# An antibody Fv against ribosomal protein uL22

The starting design was an antibody Fv that lay across a helical face of uL22, a protein of the large ribosomal subunit.

Target sequence: MENKTAKAYLRYVRISPRKVQIVCDLIRGKDAGTAMAILMQTHKSASEPLQKLLKSAVANAENNFGMDPSKLVVSEVFATPGPILKRMMPRAQGRAYRINKRTSHVTLAVTEKA

Starting design: VH: QVQLQESGPGLVKPSETLSLTCTVSGGSISSGFYYWGWIRQPPGKGLEWIGSIENGRDTKYNPSLKSRVTISVDTSKNQFSLKMNSMTAADTAVYYCARELLNTIGKYVLEENTFVDYWGQGTLVTVSS VL: QSALTQPPSVSGAPGQRVAISCTGSSANIGAGYSVHWYQQLPRTAPKLLIYGENNRPSGVPDRFSGSQSGTSASLVITGLQPEDEADYFCQSWDSSLSSQVFGTGTKVTVL

Modelled complex:
Amino acid sequence: MENKTAKAYLRYVRISPRKVQIVCDLIRGKDAGTAMAILMQTHKSASEPLQKLLKSAVANAENNFGMDPSKLVVSEVFATPGPILKRMMPRAQGRAYRINKRTSHVTLAVTEKA
Amino acid sequence: QVQLQESGPGLVKPSETLSLTCTVSGGSISSGFYYWGWIRQPPGKGLEWIGSIENGRDTKYNPSLKSRVTISVDTSKNQFSLKMNSMTAADTAVYYCARELLNTIGKYVLEENTFVDYWGQGTLVTVSS
Amino acid sequence: QSALTQPPSVSGAPGQRVAISCTGSSANIGAGYSVHWYQQLPRTAPKLLIYGENNRPSGVPDRFSGSQSGTSASLVITGLQPEDEADYFCQSWDSSLSSQVFGTGTKVTVL
Repeated sequence: MENKTAKAYLRYVRISPRKVQIVCDLIRGKDAGTAMAILMQTHKSASEPLQKLLKSAVANAENNFGMDPSKLVVSEVFATPGPILKRMMPRAQGRAYRINKRTSHVTLAVTEKA
Repeated sequence: QVQLQESGPGLVKPSETLSLTCTVSGGSISSGFYYWGWIRQPPGKGLEWIGSIENGRDTKYNPSLKSRVTISVDTSKNQFSLKMNSMTAADTAVYYCARELLNTIGKYVLEENTFVDYWGQGTLVTVSS
Repeated sequence: QSALTQPPSVSGAPGQRVAISCTGSSANIGAGYSVHWYQQLPRTAPKLLIYGENNRPSGVPDRFSGSQSGTSASLVITGLQPEDEADYFCQSWDSSLSSQVFGTGTKVTVL
């Protein structure tokens, strides 16, 4: 018996992969309602992007594949490195210096339990 | 099946306040996955987004209407409401309640864009003396 | 001026292909915001047809398809059927207006 899976993606999240992965680990394997509750109580920078990603995956599951949201489990969630954004920050001392901002690509899949 | 049903008066006098309620059945308004919104359509014209609320979170409003619109949720009754002050003839329209979903599949991080997957039947509100 | 502009009407014979354009700007479609499409049959509420550019909800016939590129989007109906006679609206987000925006609407007539 095959379990149905729906995915959603976020690209170019301006949060490092390590920071995103810490929050991903909190929700992996949880049912979708529990995962959302965890994210809403988690005061980390990656929490709100992951809430939106979970909403999108649930929306795809329900609307594209006819899945029941009450039966969904976060079966896969992970971050991969995106491009590094290089910026110059002006300073009052008359010099600018470079700030490197890491970005992430985040994947979340939900699977319907039989 | 999720169903949405508008209720409220069909006639409002100019300068008075419109009050509409949307009753949600077949699903819970306190679920954290959805936004709950109001959209209107003047007779024979296009659609205008009024605003949306995520339960327990900030409400987003169309800035052109924000000064006179309030959207609220009553989770105990599984309802959300629209209050619109200072009605004029230009506000005559069919008012729809809506369930909205966030779409993050795109080229950009954190898309603000929602889509409507369930619409109410609509209720005509006429502003007339 | 509407943020998303559509032709007022298009028509076709049964079985023909029709396309409905949705023309936006750099503040909406051109910024990469997804386009959604709704069908509104006479005297009824709109119904979701396409979301996220090209995702077709279950129950929507595969003769409906969407695409977007640059500052514009398109809804294509292949094999036009009499029941497709309706108004069609596109929708996106506009960053300059800080609002959801709907297209001006297109009436599809089946000849």

HC and LC mark the binder's heavy and light chains, each numbered sequentially rather than by an antibody scheme; all other residues are the target's. Every structure and binding effect here was computed, and none was measured.

Most contacts fell on the target helix running through K52 to N64. HC F33 packed between it and the helix bearing A32 and M36. HC E112, HC E54 and HC R99 formed salt bridges with K52, K55 and E62, respectively. The long CDR-H3 reached over to the strand at L10, while the light chain met N60 and N63. Each candidate was compared with the parent sequence, meaning the best design up to that point.

## The heavy chain along the main helix

With HC F33L + HC T104V, predicted binding weakened sharply. In CDR-H1, HC F33 had packed against A32, M36, L54, K55 and V58. In CDR-H3, HC T104 had rested on L10 and S56 and hydrogen-bonded to S56. The candidate could not be placed reliably on the target. It gave up both an aromatic ring and a hydroxyl, so the cost could not be assigned to either.

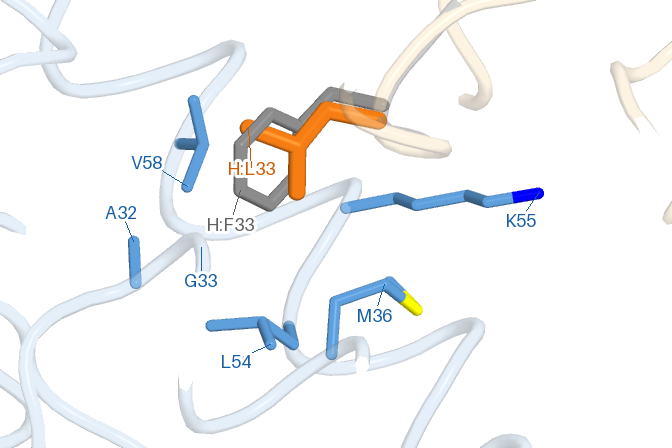
HC F33L beside target A32, M36, L54, K55 and V58, with the old side chain gray, the new one orange and target residues blue. The close-ups each come from a single predicted structure, whose polar contacts are dashed; the text follows the consensus of the predictions, so the two can differ.

If HC E54W were made, the prediction ran, binding would be badly compromised. This CDR-H2 glutamate had paired with K55, and no dependable pose emerged with tryptophan. The charge pair was gone, but the difficulty may have lain in fitting a bulky indole there.

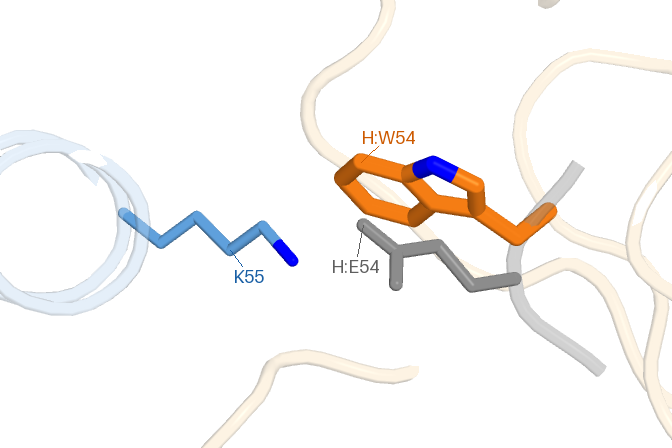
HC E54W beside target K55.

## Around target N63 and S56

HC F115Y + LC Y51W left the Fv a weaker binder in the calculation. HC F115, in CDR-H3, had only grazed A59 and N63, while the framework residue LC Y51 had hydrogen-bonded to N60 and packed on N63. The new pose was uncertain. Both replacements added bulk near N63, so crowding was plausible, though neither was tested alone.

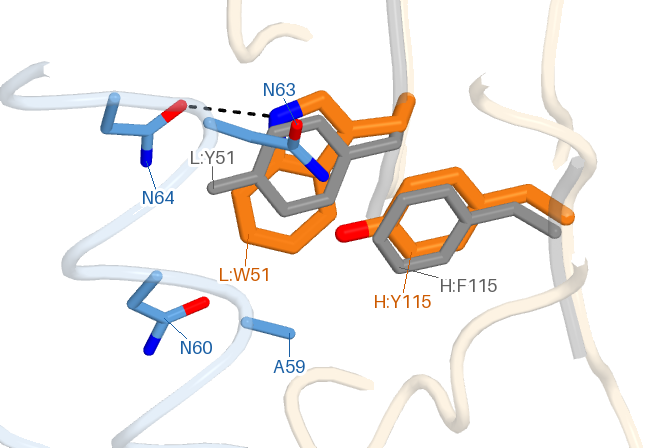
LC Y51W and HC F115Y near target A59, N60, N63 and N64.

Adding HC T104S was expected to make binding little different. Serine only brushed Y9, L10, K52 and S56, without threonine's packing or hydrogen bonds, and HC D117 stopped packing on N63. Those contacts apparently contributed little, and the parent sequence was retained.

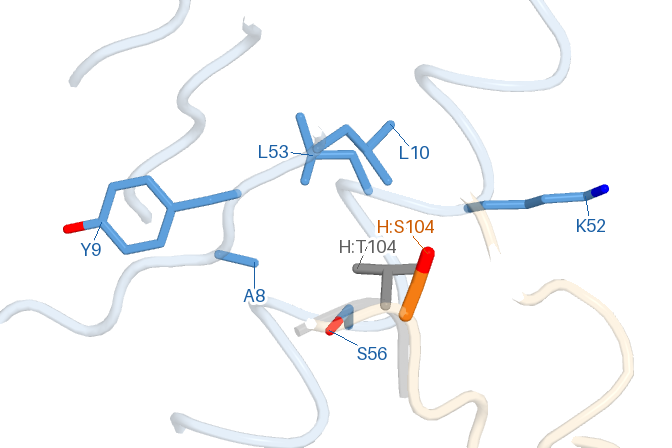
HC T104S among target Y9, L10, K52 and S56.

With LC Y51N, the model suggested, the binder might well hold the target more avidly. Asparagine traded tyrosine's bond to N60 and packing on N63 for a hydrogen bond to N63. Around it, HC L101 and HC F115 gained packing on N63, and LC N55 bonded to N64. HC D117 lost its contacts with N63, and HC F33 its packing on K55. I inferred that a smaller polar side chain let this end of the helix settle between the two chains. This candidate became the parent sequence.

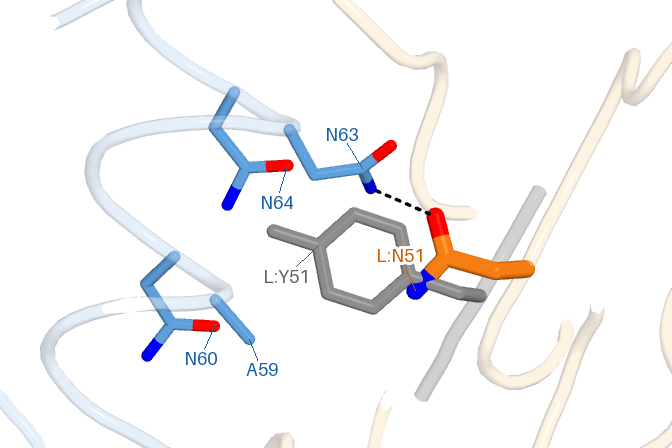
LC Y51N near target N60, N63 and N64.

As I read the prediction, HC F115V was a loss for binding. The phenylalanine now packed on N63, whereas valine kept no lasting contact with the target. It was probably too short to reach, and the phenylalanine stayed.

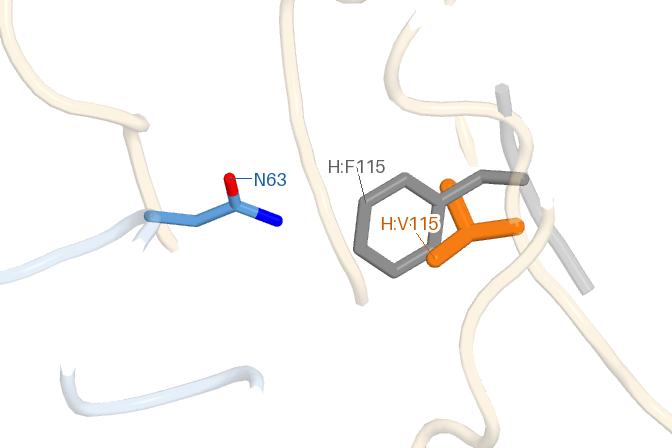
HC F115V beside target N63.

## Target E62 and the neighbouring heavy-chain loops

With HC R99Y, computed binding fell steeply. This CDR-H3 arginine had formed the salt bridge to E62, and the tyrosine candidate had no trustworthy pose. Tyrosine can donate a hydrogen bond but carries no positive charge, which probably mattered with the acidic HC D117 also close to E62.

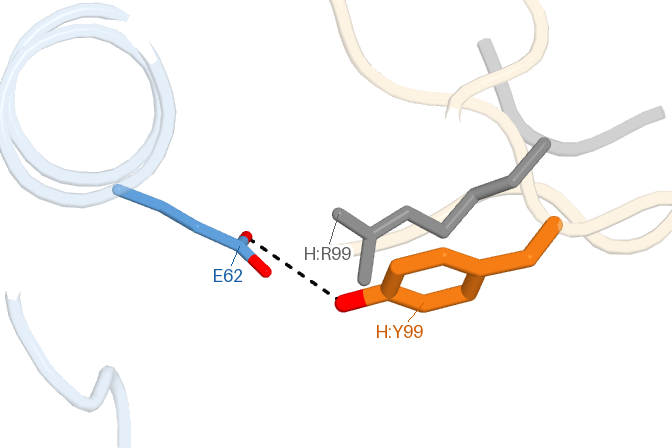
HC R99Y beside target E62.

If HC Y34R + HC K107E were made, binding would probably be severely impaired, according to the model. HC Y34 in CDR-H1 had hydrogen-bonded to E62, and HC K107 in CDR-H3 had sat near the like-charged R11. On paper, each replacement offered a complementary charge, yet the complex could not be modelled with confidence. This pair alone could not show which was responsible.

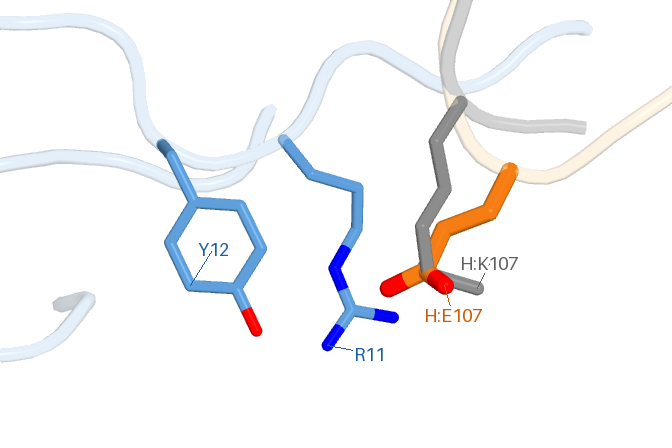
HC K107E near target R11 and Y12, with the candidate laid onto the earlier design's pose.

HC F33V + HC R99Y left a far weaker predicted binder. The ring that had packed on A32, M36, L54 and V58 was removed along with the salt bridge to E62, and no reliable pose remained. Since HC R99Y had been as damaging alone, this said little about the valine.

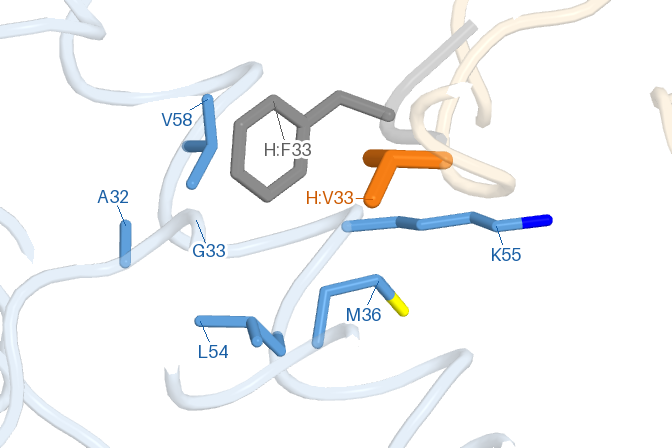
HC F33V, laid onto the earlier design's pose, near target A32, M36, L54 and V58.

Adding HC F33I + HC Y35W was predicted to make binding much weaker. HC F33 had covered the hydrophobic patch between the helices, while its CDR-H1 neighbour HC Y35 made only glancing contact with K55 in this parent sequence. Again the placement was unresolved. Isoleucine may have underfilled the patch or tryptophan may have crowded the loop; the two could not be separated.

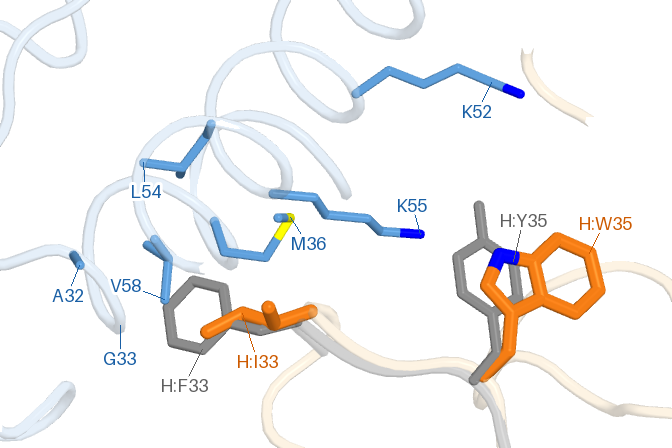
HC F33I and HC Y35W, laid onto the earlier design's pose, near target M36, L54, K55 and V58.

With HC R99L, the modelled binder might well grip the target far less avidly. Leucine could offer E62 neither a charge nor a hydrogen bond, and it gave no convincing pose. An aromatic and an aliphatic replacement had now fared alike, pointing to the arginine's salt bridge as the likely requirement.

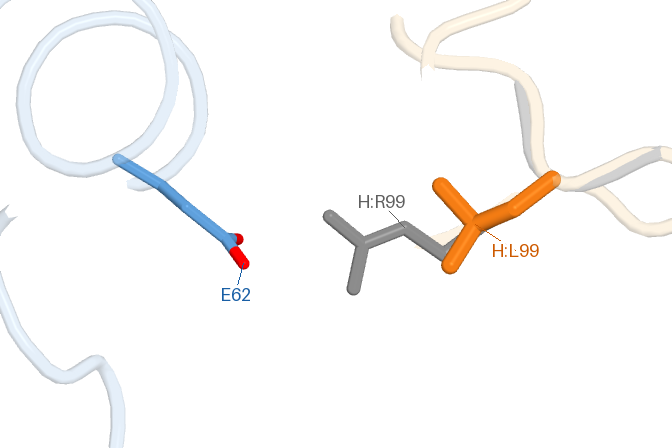
HC R99L beside target E62, laid onto the earlier design's pose.

The way I saw it, HC L101Q + HC L102I was a non-event for predicted binding. In CDR-H3, HC Q101 kept leucine's packing on A59 and exchanged that on N63 for a hydrogen bond to E62. HC I102 packed on K55 and S56 as well as the original K52. Elsewhere, HC Y35 packed on K55 and HC R57 formed a salt bridge with E48. The contacts did not explain why these additions brought no gain, and the pair was not carried forward.

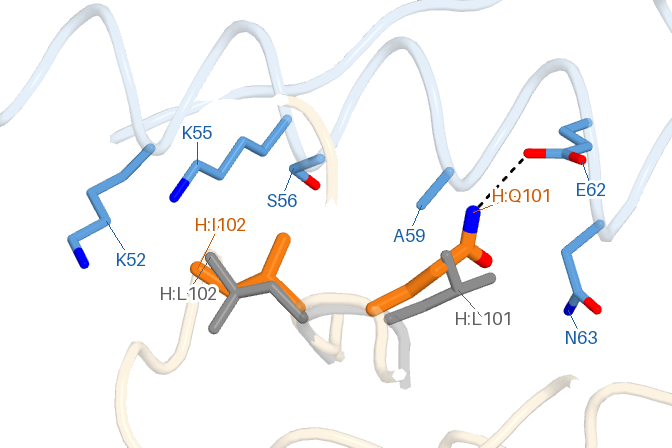
HC L101Q and HC L102I along target K52, K55, S56, A59, E62 and N63.

With HC Y34R alone, binding dropped heavily in the calculation. The tyrosine that had bonded to E62 was gone, and the pose became uncertain. This replacement was therefore enough to account for the earlier result with HC K107E, whose own effect stayed unknown. Perhaps the rigid ring positioned its hydroxyl as a flexible arginine could not, or another cation so near HC R99 was unwelcome.

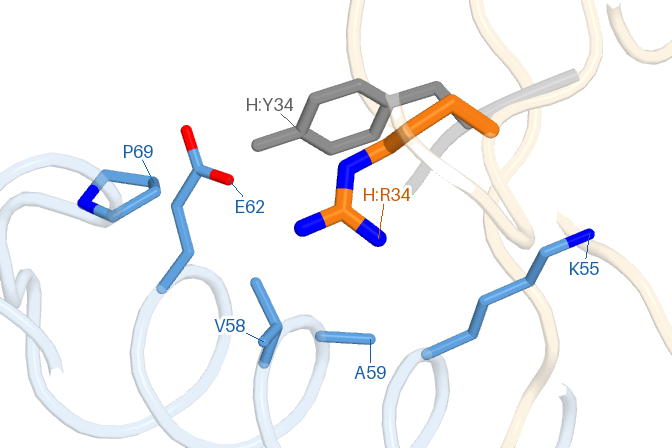
HC Y34R, laid onto the earlier design's pose, near target K55, V58, A59 and E62.

## Target M36, M40 and the helix lysines

If HC G32P were made, binding would probably be improved, the model indicated. The CDR-H1 glycine had scarcely reached M36 and K55, whereas proline packed on M36. HC F33 regained its packing on K55, although HC L101 lost that on N63. Proline supplied a nonpolar surface suited to methionine and may also have stiffened the loop beside HC F33. It joined LC Y51N in the parent sequence.

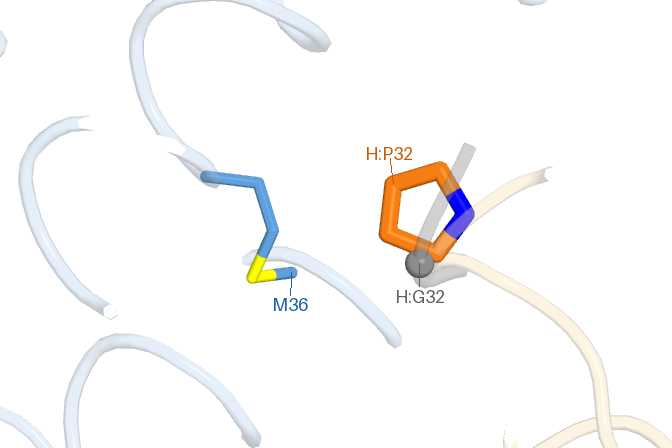
HC G32P beside target M36.

HC E54Y + HC L102Y left the Fv a stronger binder by prediction. HC Y54 gave up the salt bridge to K55 and packed on M40 and K55, while HC R57 lost its packing on M40. HC Y102 lay against K52 and K55, as the leucine had by then. Aromatic rings can pack well on methionine and on the hydrocarbon stems of lysines, which may explain the gain, though neither tyrosine could take sole credit. The salt bridge was evidently dispensable in this setting, so the earlier tryptophan result more likely reflected size or shape. Both replacements were carried forward.

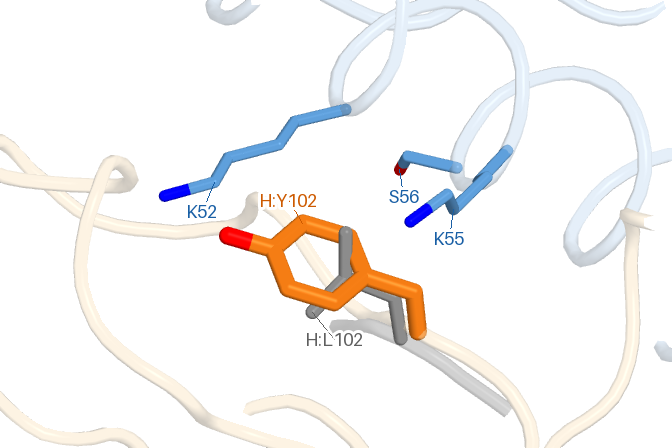
HC L102Y near target K52, K55 and S56.

## CDR-H3 beside the target strand

Adding HC T104P was expected to leave binding about the same. Threonine's remaining contact had been a backbone hydrogen bond to S56. Proline merely skimmed that residue, but HC N103 picked up a hydrogen bond to it, possibly compensating. The parent sequence kept its threonine.

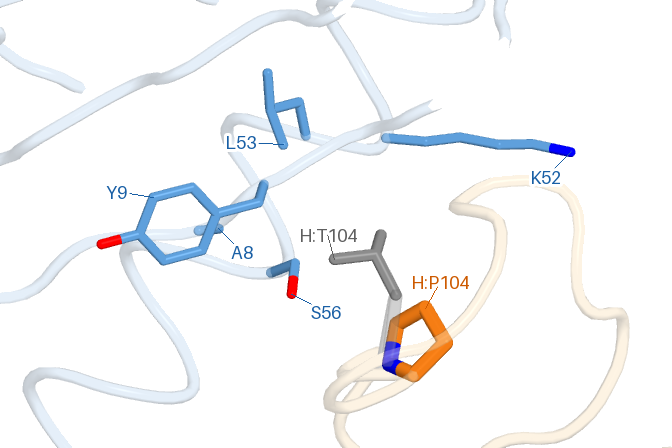
HC T104P near target Y9, K52, L53 and S56.

With HC V109P + LC W93Y, the computed binder might well bind less avidly. HC V109 had packed on L10, a contact proline did not maintain, and HC Y102 lost its packing on K55. LC position 93, in CDR-L3, had no persistent target contact with either side chain. Proline may have reshaped CDR-H3, but an indirect effect of the light-chain replacement could not be excluded. Neither was kept.

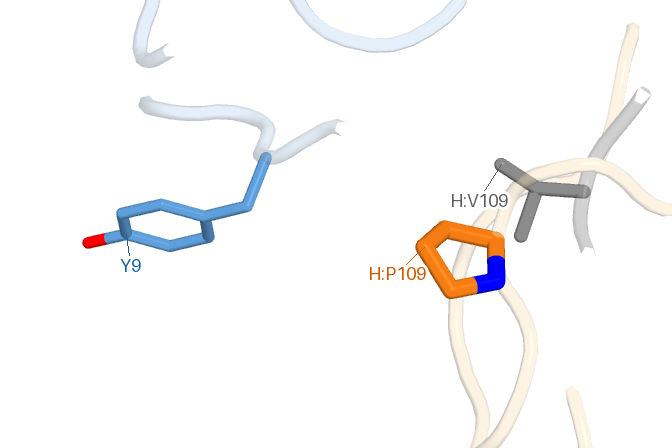
HC V109P near target Y9, with the old binder laid onto the new pose.

## The final interface

The best design carried HC G32P + HC E54Y + HC L102Y + LC Y51N. It was predicted to bind far better than the starting design, and its interface was modelled with confidence.

Final design: VH: QVQLQESGPGLVKPSETLSLTCTVSGGSISSPFYYWGWIRQPPGKGLEWIGSIYNGRDTKYNPSLKSRVTISVDTSKNQFSLKMNSMTAADTAVYYCARELYNTIGKYVLEENTFVDYWGQGTLVTVSS VL: QSALTQPPSVSGAPGQRVAISCTGSSANIGAGYSVHWYQQLPRTAPKLLINGENNRPSGVPDRFSGSQSGTSASLVITGLQPEDEADYFCQSWDSSLSSQVFGTGTKVTVL

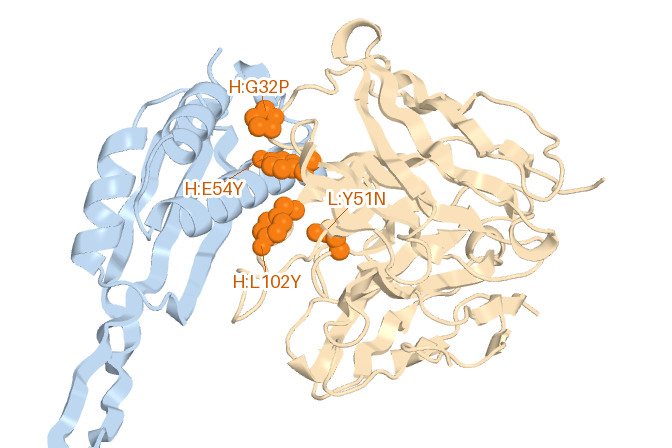
The whole final complex, with the target pale blue, the binder pale orange and side chains that differ from the start shown as orange spheres.

The predictions favored a binder that met E62 with both the positive charge of HC R99 and the phenolic hydroxyl of HC Y34. Over A32, M36, L54 and V58, they favored proline at HC 32 next to phenylalanine at HC 33, although that ring was only ever replaced alongside other residues. Tyrosines at HC 54 and HC 102, taken together, suited M40, K52 and K55. Around N63 and N64, the preference was for a small polar side chain at LC 51 and a ring long enough to reach from HC 115.

HC 104 tolerated serine or proline, and HC 101 and HC 102 accepted glutamine and isoleucine together, all without predicted gain. The calculations argued most clearly against an uncharged residue at HC 99, arginine at HC 34, tryptophan at HC 54 and valine at HC 115. Evidence from paired replacements also cautioned against shrinking HC F33, adding bulk around N63, or putting proline where HC V109 met L10.